User: The target is a bacterial Gfo/Idh/MocA family oxidoreductase, and the binder is an antibody Fv with a heavy and a light chain, each numbered sequentially.
Target sequence: MKKLRIGLVGAGRMGAFHAETIEKRLSGAELYAVADPVSGAAEKLIHTLGSSAKAYDNPLDMFKDSGVDGVVIASPARTHAENIIRAAQNGKAVFCEKPMAVTIEEADRVIQTVNEYNVPLQVGFNLL
Starting heavy and light chains: VH: EVQLQQSGPELVKPGASVKMSCKASGYTFAVYDTHWVKQKPGQGLEWIGYIYPLTDDIKYNEKFKGKATLTSDKSSSTAYMELSSLASEDSAVYYCARALPYGRFDYWGQGTLVTVSA VL: NIMMTQSPSSLAVSAGEKVTMSCKSSQSLFDSDWEQNALAWYQQKPGQSPKLLIYWASTRASGVPDRFTGSGSGTDFTLTISSVQAEDLAVYYCHQYLDGWTFGGGTKLEIK

The predicted pose of the binder on its target:
């Protein structure tokens, strides 16, 4: 059965927890890529997990990777709306930690973009 | 199976130091916080601090700053706590515990008994 | 600092009876990010390490019998054992993980 290839945005504590869950405990998904703008953070997490995932500094480059089926967004809240929008524009299914956006304007843009590109969006901590 | 195996009991003199260990297995040690908790005989639980091994992020309960020192070794999946300048009030069982990202302790070690006697 | 107060400090009941114990926090434990109360209950049997029973105020940990029920919100929380068993002899601690890590003083349960 084909595994969903997941790109993770954010290699902080919550992101690392999601990465371990995907890599070690989920049977229907695999950790395909990790993006974090902090120099070396994505690589350190990937190495620690013994994962074959790709490292990116810029999540936008990860969203363009055709090997990514969906993304998990575990970066700071103020980055959520832009990451959801860019992932959706590249046809990626999105799971994003709360909140979806930090302003009403951003929330409206997220909803409009997700509807326009017809991609799944889930907001919350359901993986926990 | 998640397991935290702590080092054996310690009998020490006042003024000495002791370093105890907590070896993790069954999970990726480096990406979880490891917490330490003190329990005096017949008494309740008191939080000491945590270490996050991936980034060496360490936090102490203010009461234990200068008393406890937390370190870890990712290659052996082992957390360490050193207690310095031991006194009778430091006699206790010391637990390590694994925490999920938001702080609940889902697995505990068996405890290390420290007895400080003259 | 969030203070935690448990009551009663001890109680004794017969097997099969219902037990209720209280935990109060000095401030609300509601976490707006998780939309949950950051409150756990631990069981510590004699000579053993603590064991997680309940987290997020009302969610049972894996393998915990359904006779254990956590309830409450904000600052007032309750652990209920619907039909006490002999093996439930323990001290029960509540624990907040919203801001720092603070344990209540414990409630000792004895079985007559």
């Amino acid at each position: 059965m084909k595994k969903l290839r997941i790109g993770l945005v954010g290699a902080g504590r919550m992101g690392a927890f999601h990465a371990e869950t995907i890599e070690k405990r989920l049977s229907g998904a695999e950790l395909y890529a990790v993006a974090d703008p902090v120099s070396g953070a994505a690589e350190k997490l990937i190495h620690t997990l013994g994962s074959s995932a790709k490292a990116y500094d810029n999540p936008l480059d990860m969203f363009k990777d055709s090997g990514v089926d969906g993304v998990v967004i575990a970066s700071p809240a103020r980055t959520h709306a832009e990451n959801i929008i860019r992932a959706a524009q590249n046809g990626k299914a999105v799971f994003c930690e709360k909140p979806m956006a930090v302003t009403i304007e951003e929330a409206d843009r997220v909803i409009q973009t997700v509807n326009e590109y017809n991609v799944p969006l889930q907001v919350g901590f359901n993986l926990l | 199976e998640v397991q935290l195996q702590q080092s054996g009991p310690e009998l020490v003199k006042p003024g000495a130091s002791v370093k105890m260990s907590c070896k993790a297995s069954g999970y990726t040690f480096a990406v979880y916080d490891t917490h330490w908790v003190k329990q005096k005989p017949g008494q309740g639980l008191e939080w000491i601090g945590y270490i996050y091994p991936l980034t060496d992020d360490i936090k102490y309960n203010e009461k234990f700053k200068g008393k406890a020192t937390l370190t870890s070794d990712k290659s052996s999946s082992t957390a360490y706590m050193e207690l310095s300048s031991l006194a009778s009030e430091d006699s206790a069982v010391y637990y390590c515990a694994r925490a999920l990202p938001y702080g609940r302790f889902d697995y505990w070690g068996q405890g290390t008994l420290v007895t400080v006697s003259a | 600092n969030i203070m935690m107060t448990q009551s009663p400090s001890s109680l004794a009941v017969s097997a099969g009876e219902k037990v209720t114990m209280s935990c109060k926090s000095s401030q609300s434990l509601f976490d707006s990010d998780w939309e949950q109360n950051a409150l756990a209950w631990y069981q510590q049997k004699p000579g053993q390490s603590p064991k997680l029973l309940i987290y997020w105020a009302s969610t049972r940990a894996s393998g915990v019998p359904d006779r254990f029920t956590g309830s409450g919100s904000g600052t007032d929380f309750t652990l209920t054992i619907s039909s006490v068993q002999a093996e439930d002899l323990a001290v029960y601690y509540c624990h907040q993980y919203l801001d720092g890590w603070t344990f209540g003083g414990g409630t000792k349960l004895e079985i007559k």
The complexes discussed here are modelled, and the direction of each binding change is a computational prediction that no measurement has confirmed. Each variant is compared with the parent sequence, meaning the best one so far. Rate heavy Y52E, in CDR-H2, as a modification to the binder's binding.

Model: Harmful, most likely, and by a wide margin in the predictions, so Y52 stays. In the parent sequence, Y52 lies against target R13. E52 still touches R13 and adds a salt bridge to it, which sounds like a gain. But heavy D33 and D57 already form salt bridges with R13, so a third acid is probably redundant and may crowd like charges together.

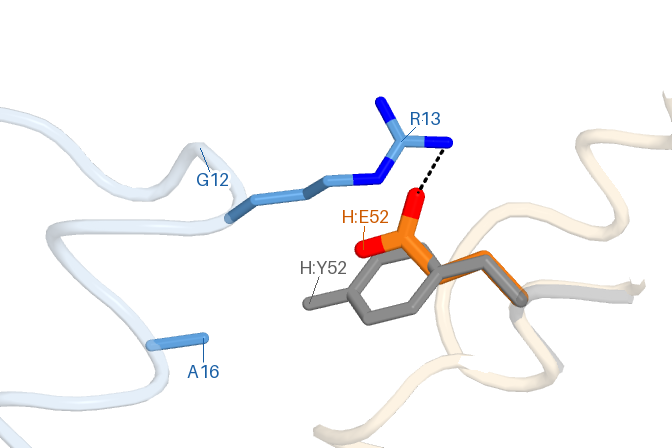
Heavy Y52E beside target G12, R13 and A16, with the old side chain gray, the new one orange and the target's residues blue. Each close-up shows one of several predicted models, with close polar atoms joined by dashes; the text follows the consensus of the predictions, so the two can differ.

User: Would you keep the heavy Y52F variant or drop it? It removes only the tyrosine's hydroxyl.

Model: Drop it; binding is predicted to suffer, though less severely than with glutamate. F52 keeps its contact with target R13, and neighboring heavy Y50 now reaches R13 too. The visible loss is elsewhere: heavy T28, in CDR-H1, gives up its backbone hydrogen bond to target E20 and its contacts with E20 and L49. Why a change at position 52 should disturb T28 is not clear from the contacts.

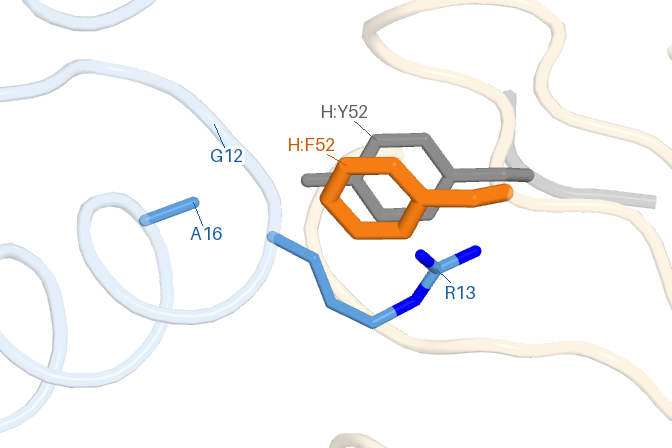
Heavy Y52F beside target G12, R13 and A16.

User: Does heavy P101K, in CDR-H3, cost us anything in binding to the target?

Model: Yes, a large loss is predicted, and P101 is retained. In the parent sequence, P101 sits against target M14 and F17, two nonpolar side chains. The model cannot place K101 reliably. A charged, flexible lysine is probably a poor partner for such greasy neighbors.

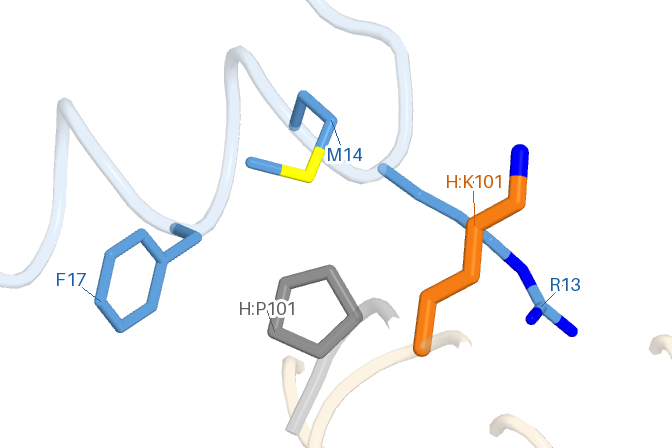
Heavy P101K beside target R13, M14 and F17.

User: Rate heavy Y52N as a modification to the binder's binding.

Model: Harmful, most likely, and strongly so; the parent sequence is unchanged. N52 has only a slight contact with target R13 where Y52 had a full one. Heavy Y50 and T55 move onto R13, and the backbone of heavy L54 gains a hydrogen bond to target K44, while L54 loses its contact with T48. Asparagine is smaller than tyrosine and has no ring, so it probably covers R13 less well, and the new contacts do not appear to compensate.

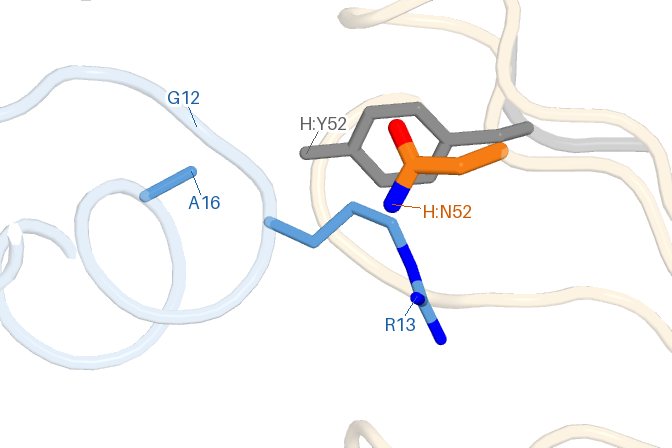
Heavy Y52N beside target G12, R13 and A16.

User: Would you keep the heavy P101L variant or drop it? Leucine is nonpolar, as proline is.

Model: Drop it; binding is predicted to suffer badly. P101 touches target M14 and F17, yet L101 gets no dependable placement there. Since both leucine and lysine fail, being nonpolar is evidently not enough at this position. Proline's compact, rigid shape may be part of what matters.

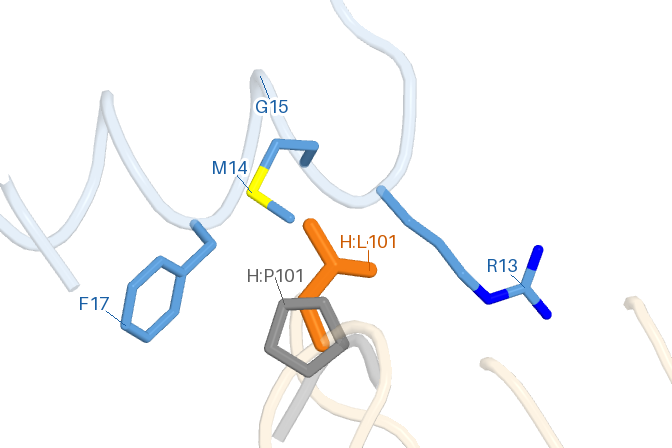
Heavy P101L, laid onto the earlier design's pose, near target R13, M14, G15 and F17.

User: Does the triple change heavy Y52S + L54Y + Y102F cost us anything in binding to the target?

Model: Yes, much of the binding is predicted to be lost, and none of the three is carried forward. S52 has no lasting contact with the target, so Y52's hold on R13 is gone. Y54 looks busier than L54 did: it touches target G12, R13, A16, K44 and L45, its side chain hydrogen-bonds to the backbone of A11, and its own backbone bonds to K44, though contact with T48 disappears. F102 still rests on M14, as Y102 did. The small serine is a plausible weak point, but the three changes came together, so the blame cannot be divided.

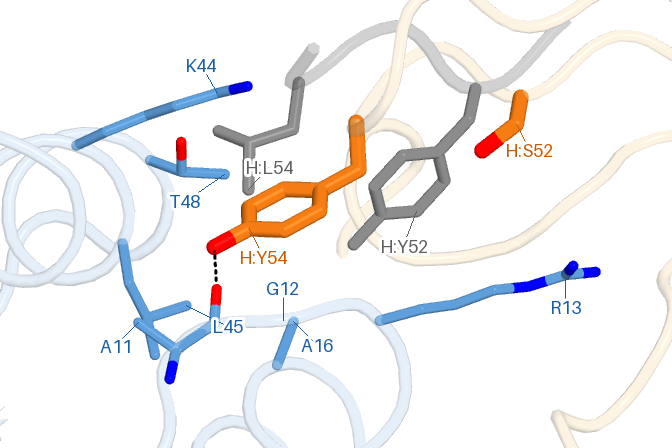
Heavy Y52S and L54Y among target A11, G12, R13, A16, K44, L45 and T48.

User: Rate heavy D57Y, in CDR-H2, as a modification to the binder's binding.

Model: Harmful, most likely, with a large predicted drop, so D57 remains. D57 forms a salt bridge with target R13. Tyrosine carries no negative charge to replace it, and the model finds no trustworthy position for Y57. Losing that charge pairing is the likely reason.

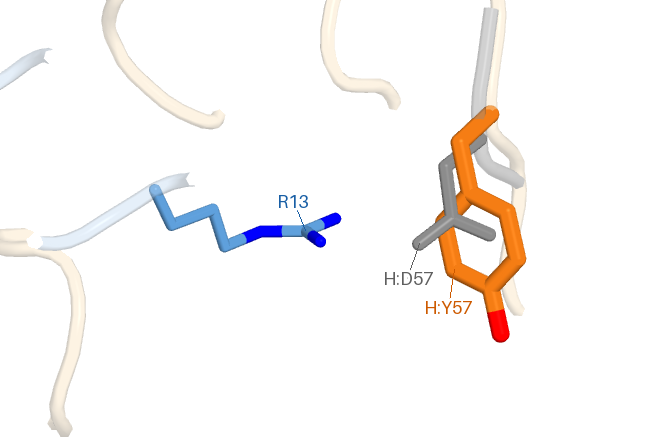
Heavy D57Y, laid onto the earlier design's pose, near target R13.

User: Would you keep the heavy T28R variant or drop it? The residue is in CDR-H1, near an acidic target residue.

Model: Drop it; binding is predicted to suffer heavily. T28 hydrogen-bonds to target E20 through both its backbone and its side chain, and also touches L49. Arginine's positive charge might be expected to suit E20, but R28 is not placed with any confidence. Its much greater bulk may be hard to fit where a small threonine sat.

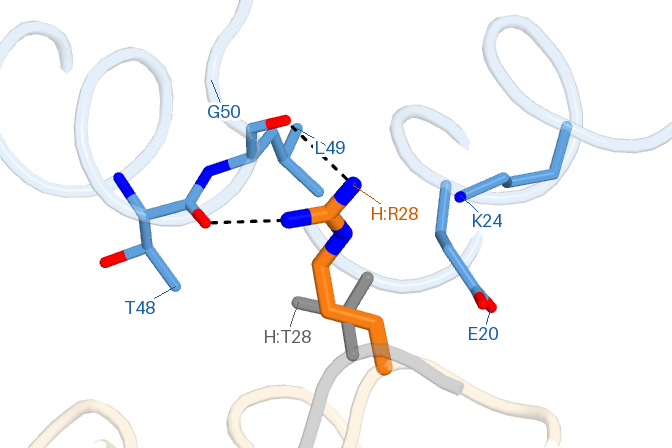
Heavy T28R near target E20, K24, T48, L49 and G50.

User: Does heavy Y50W, in CDR-H2, cost us anything in binding to the target?

Model: Yes, some binding is predicted to be lost, though not on the scale of T28R, and the parent sequence stands. Y50 only grazes target R13, while W50 makes a fuller contact with it. The local picture therefore improves while the overall prediction worsens, and the contacts do not explain why.

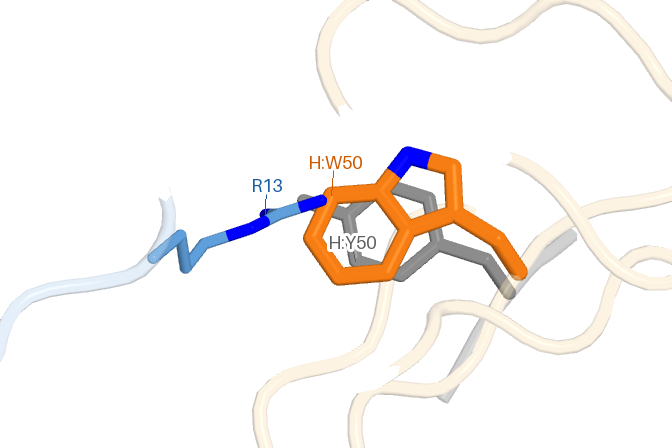
Heavy Y50W beside target R13.

User: Rate heavy V31N, in CDR-H1, as a modification to the binder's binding.

Model: Harmful, most likely, and markedly so; V31 stays. V31 lies against target A16 and E20. N31 is about the same size but polar, and the model cannot settle it there. Swapping a nonpolar side chain for a polar one probably weakens the match with A16.

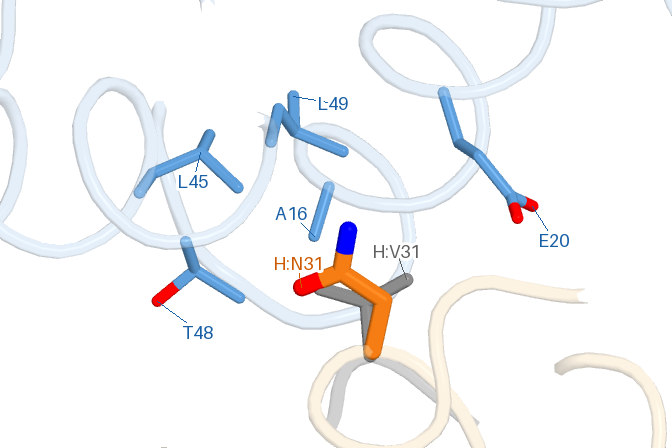
Heavy V31N, laid onto the earlier design's pose, near target A16, E20, L45, T48 and L49.

User: Would you keep the heavy R104W variant or drop it? This residue is in CDR-H3 but has no steady contact with the target.

Model: Keep it; binding is predicted to improve, and R104W becomes part of the parent sequence. W104 does not touch the target either, so any benefit must be indirect. Around it, heavy P101 adds contact with target R13, heavy Y102 adds F17, and the backbone of heavy L54 gains a hydrogen bond to K44. The tryptophan may help CDR-H3 hold a favorable shape, but that is only an inference.

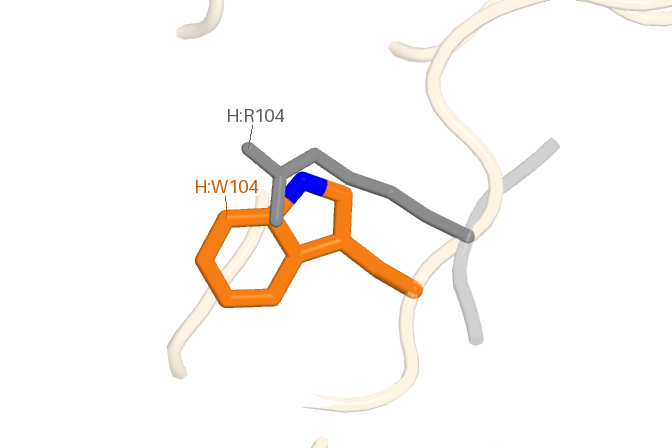
Heavy R104W, with no target residue close enough to be drawn.

User: Does heavy Y52F cost us anything in binding to the target, now that W104 is in the parent sequence?

Model: Yes, a large loss is predicted, so Y52 is kept. F52 again holds its contact with target R13. The recorded difference is on the other chain, where light W34, in CDR-L1, no longer touches target E97. That single lost contact hardly accounts for the size of the drop.

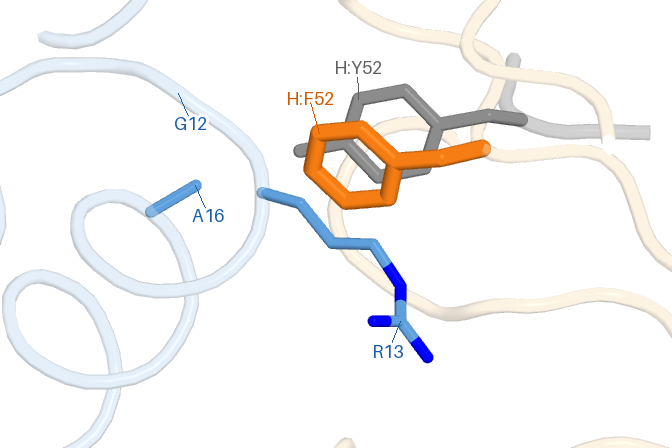
Heavy Y52F in the W104 background, beside target G12, R13 and A16.

User: Rate heavy Y52F + heavy P101A + light W34Y as a modification to the binder's binding.

Model: Harmful, most likely, by a wide margin, and nothing is carried forward. Before the change, Y52 touches target R13; P101 touches R13, M14 and F17; and light W34 touches M14 and E97 while its backbone hydrogen-bonds to K98. None of the three replacements is placed reliably. Y52F alone is already predicted to be strongly harmful in this parent sequence, so this result does not show what P101A or W34Y would do separately.

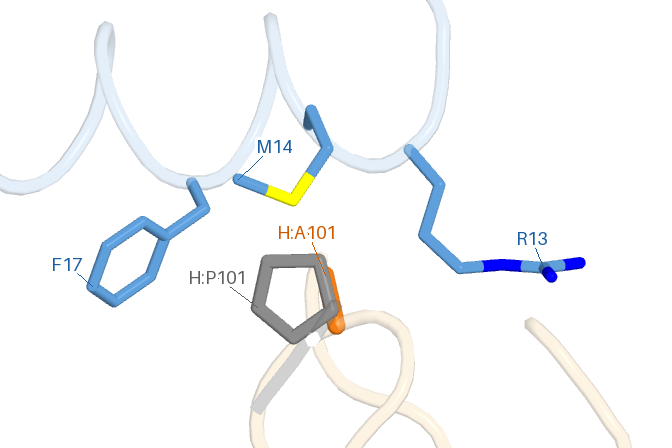
Heavy P101A beside target R13, M14 and F17.

User: Would you keep the heavy D33E + light W34Y + light E35Q variant or drop it? All three residues are in the first CDR of their chain.

Model: Keep it; binding is predicted to improve, and all three changes join the parent sequence. Heavy E33 preserves D33's salt bridge and contact with target R13. Light Y34 trades W34's contacts with M14 and E97 for K98 and F125, while Q35 loses E35's salt bridge with K98. Meanwhile, the side chain of heavy Y102 gains hydrogen bonds to E97 and to the backbone of F125. Those new bonds may outweigh the lost salt bridge, but the gain belongs to the set, not to any one change.

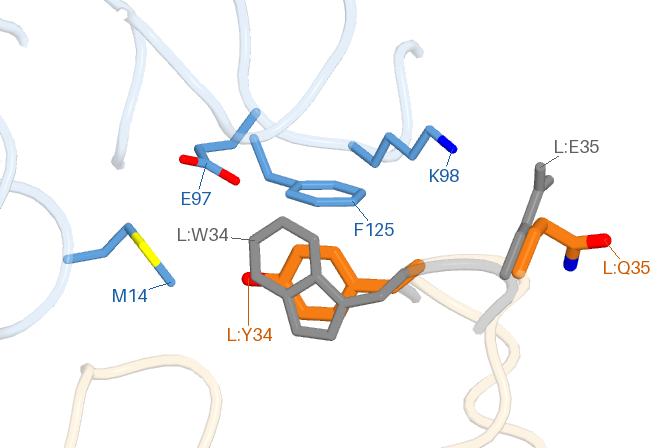
Light W34Y and E35Q near target M14, E97, K98 and F125.

User: Does heavy Y52F cost us anything in binding to the target in this newer parent sequence?

Model: No cost; binding is predicted to hold about level, and with no gain to justify it, Y52 stays. F52 maintains contact with target R13, heavy Y50 adds a hydrogen bond to R13, and heavy L54 reaches L45. The same change was predicted to be harmful in both earlier parent sequences, so the effect of losing this hydroxyl seems to depend on the surrounding residues.

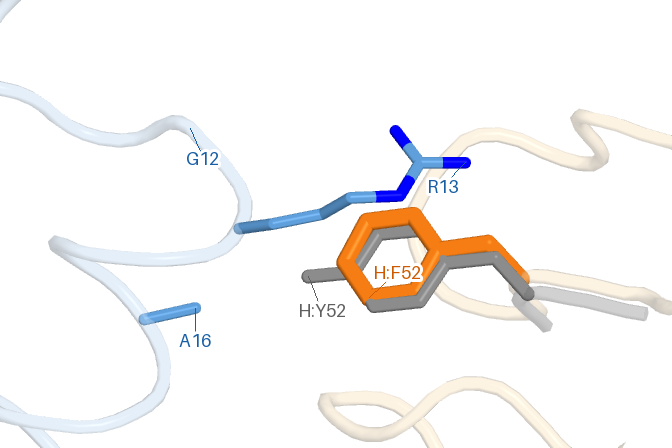
Heavy Y52F in the newer parent sequence, beside target G12, R13 and A16.

User: Rate light Q36E, in CDR-L1, as a modification to the binder's binding.

Model: Beneficial, most likely, so E36 enters the parent sequence. Q36 rests on target F125, whereas E36 makes only slight contact with K98 and F125. Nearby, the backbone of light Y34 gains a hydrogen bond to K98. A negative charge close to the positively charged K98 is a reasonable explanation, although no direct salt bridge appears.

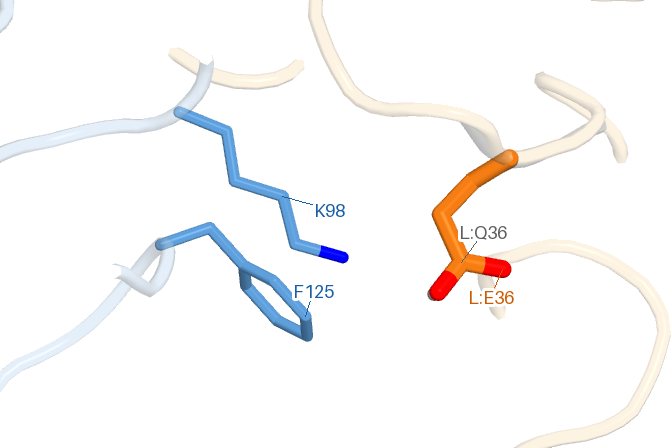
Light Q36E near target K98 and F125.

User: Would you keep the heavy E33D + light L29V + light E36K variant or drop it?

Model: Drop it; binding is predicted to suffer greatly, and E33, L29 and E36 all remain. Heavy D33 keeps the salt bridge with target R13, and light position 29 has no steady contact before or after. K36 loses E36's slight contacts, light Y34 comes away from K98, and heavy Y102 comes away from E97. Placing a positive lysine near K98 may cause repulsion, but the three changes were not separated.

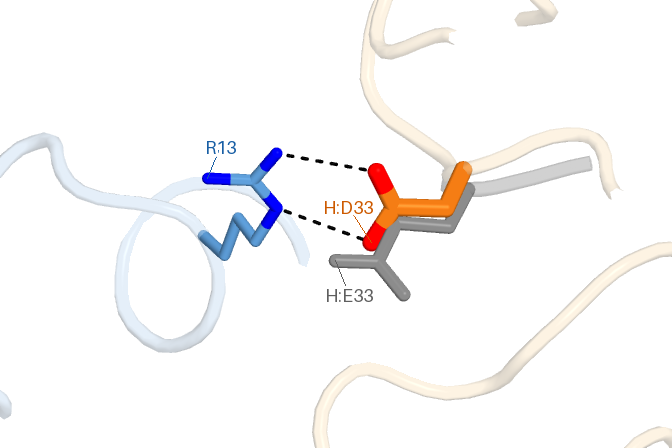
Heavy E33D beside target R13.

User: Which sequence is the overall best, and what separates it from the start?

Model: It is the parent sequence left after that last comparison, carrying heavy D33E + R104W and light W34Y + E35Q + Q36E. It is predicted to bind far better than the starting design.
Final heavy and light chains: VH: EVQLQQSGPELVKPGASVKMSCKASGYTFAVYETHWVKQKPGQGLEWIGYIYPLTDDIKYNEKFKGKATLTSDKSSSTAYMELSSLASEDSAVYYCARALPYGWFDYWGQGTLVTVSA VL: NIMMTQSPSSLAVSAGEKVTMSCKSSQSLFDSDYQENALAWYQQKPGQSPKLLIYWASTRASGVPDRFTGSGSGTDFTLTISSVQAEDLAVYYCHQYLDGWTFGGGTKLEIK

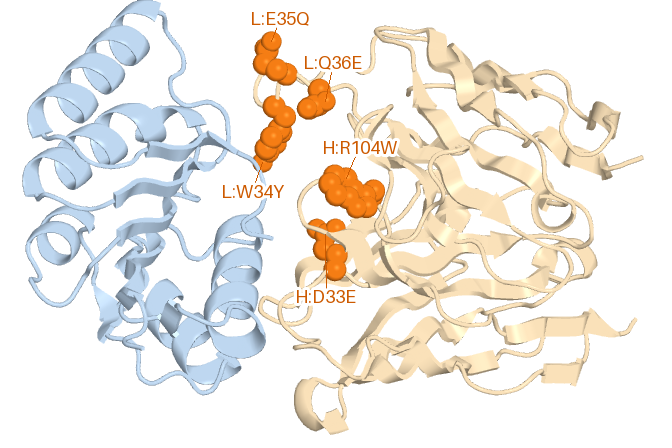
The whole final complex, with the target pale blue, the binder pale orange and the side chains that differ from the start shown as orange spheres.

User: What does this target want from a binder?

Model: The predictions favor acids around target R13: heavy D57, plus an acid at heavy 33, where both aspartate and glutamate keep the salt bridge. Heavy 52 favors tyrosine; phenylalanine ranges from neutral to strongly harmful depending on the background, and glutamate and asparagine fare badly.

Along the helix containing M14, A16, F17 and E20, they favor a compact proline at heavy 101, a small nonpolar valine at heavy 31 and a small hydrogen-bonding threonine at heavy 28. Lysine or leucine at 101, asparagine at 31 and arginine at 28 are best avoided.

Near E97, K98 and F125, the final model relies on heavy Y102 and light Y34, with an acid at light 36. Tyrosine at light 34 succeeded only as part of a set, and the warning against lysine at 36 also comes from a combined change. Finally, heavy W104 shows that a residue need not touch the target to improve the prediction, while heavy Y52E and Y50W show that an added contact does not guarantee a gain.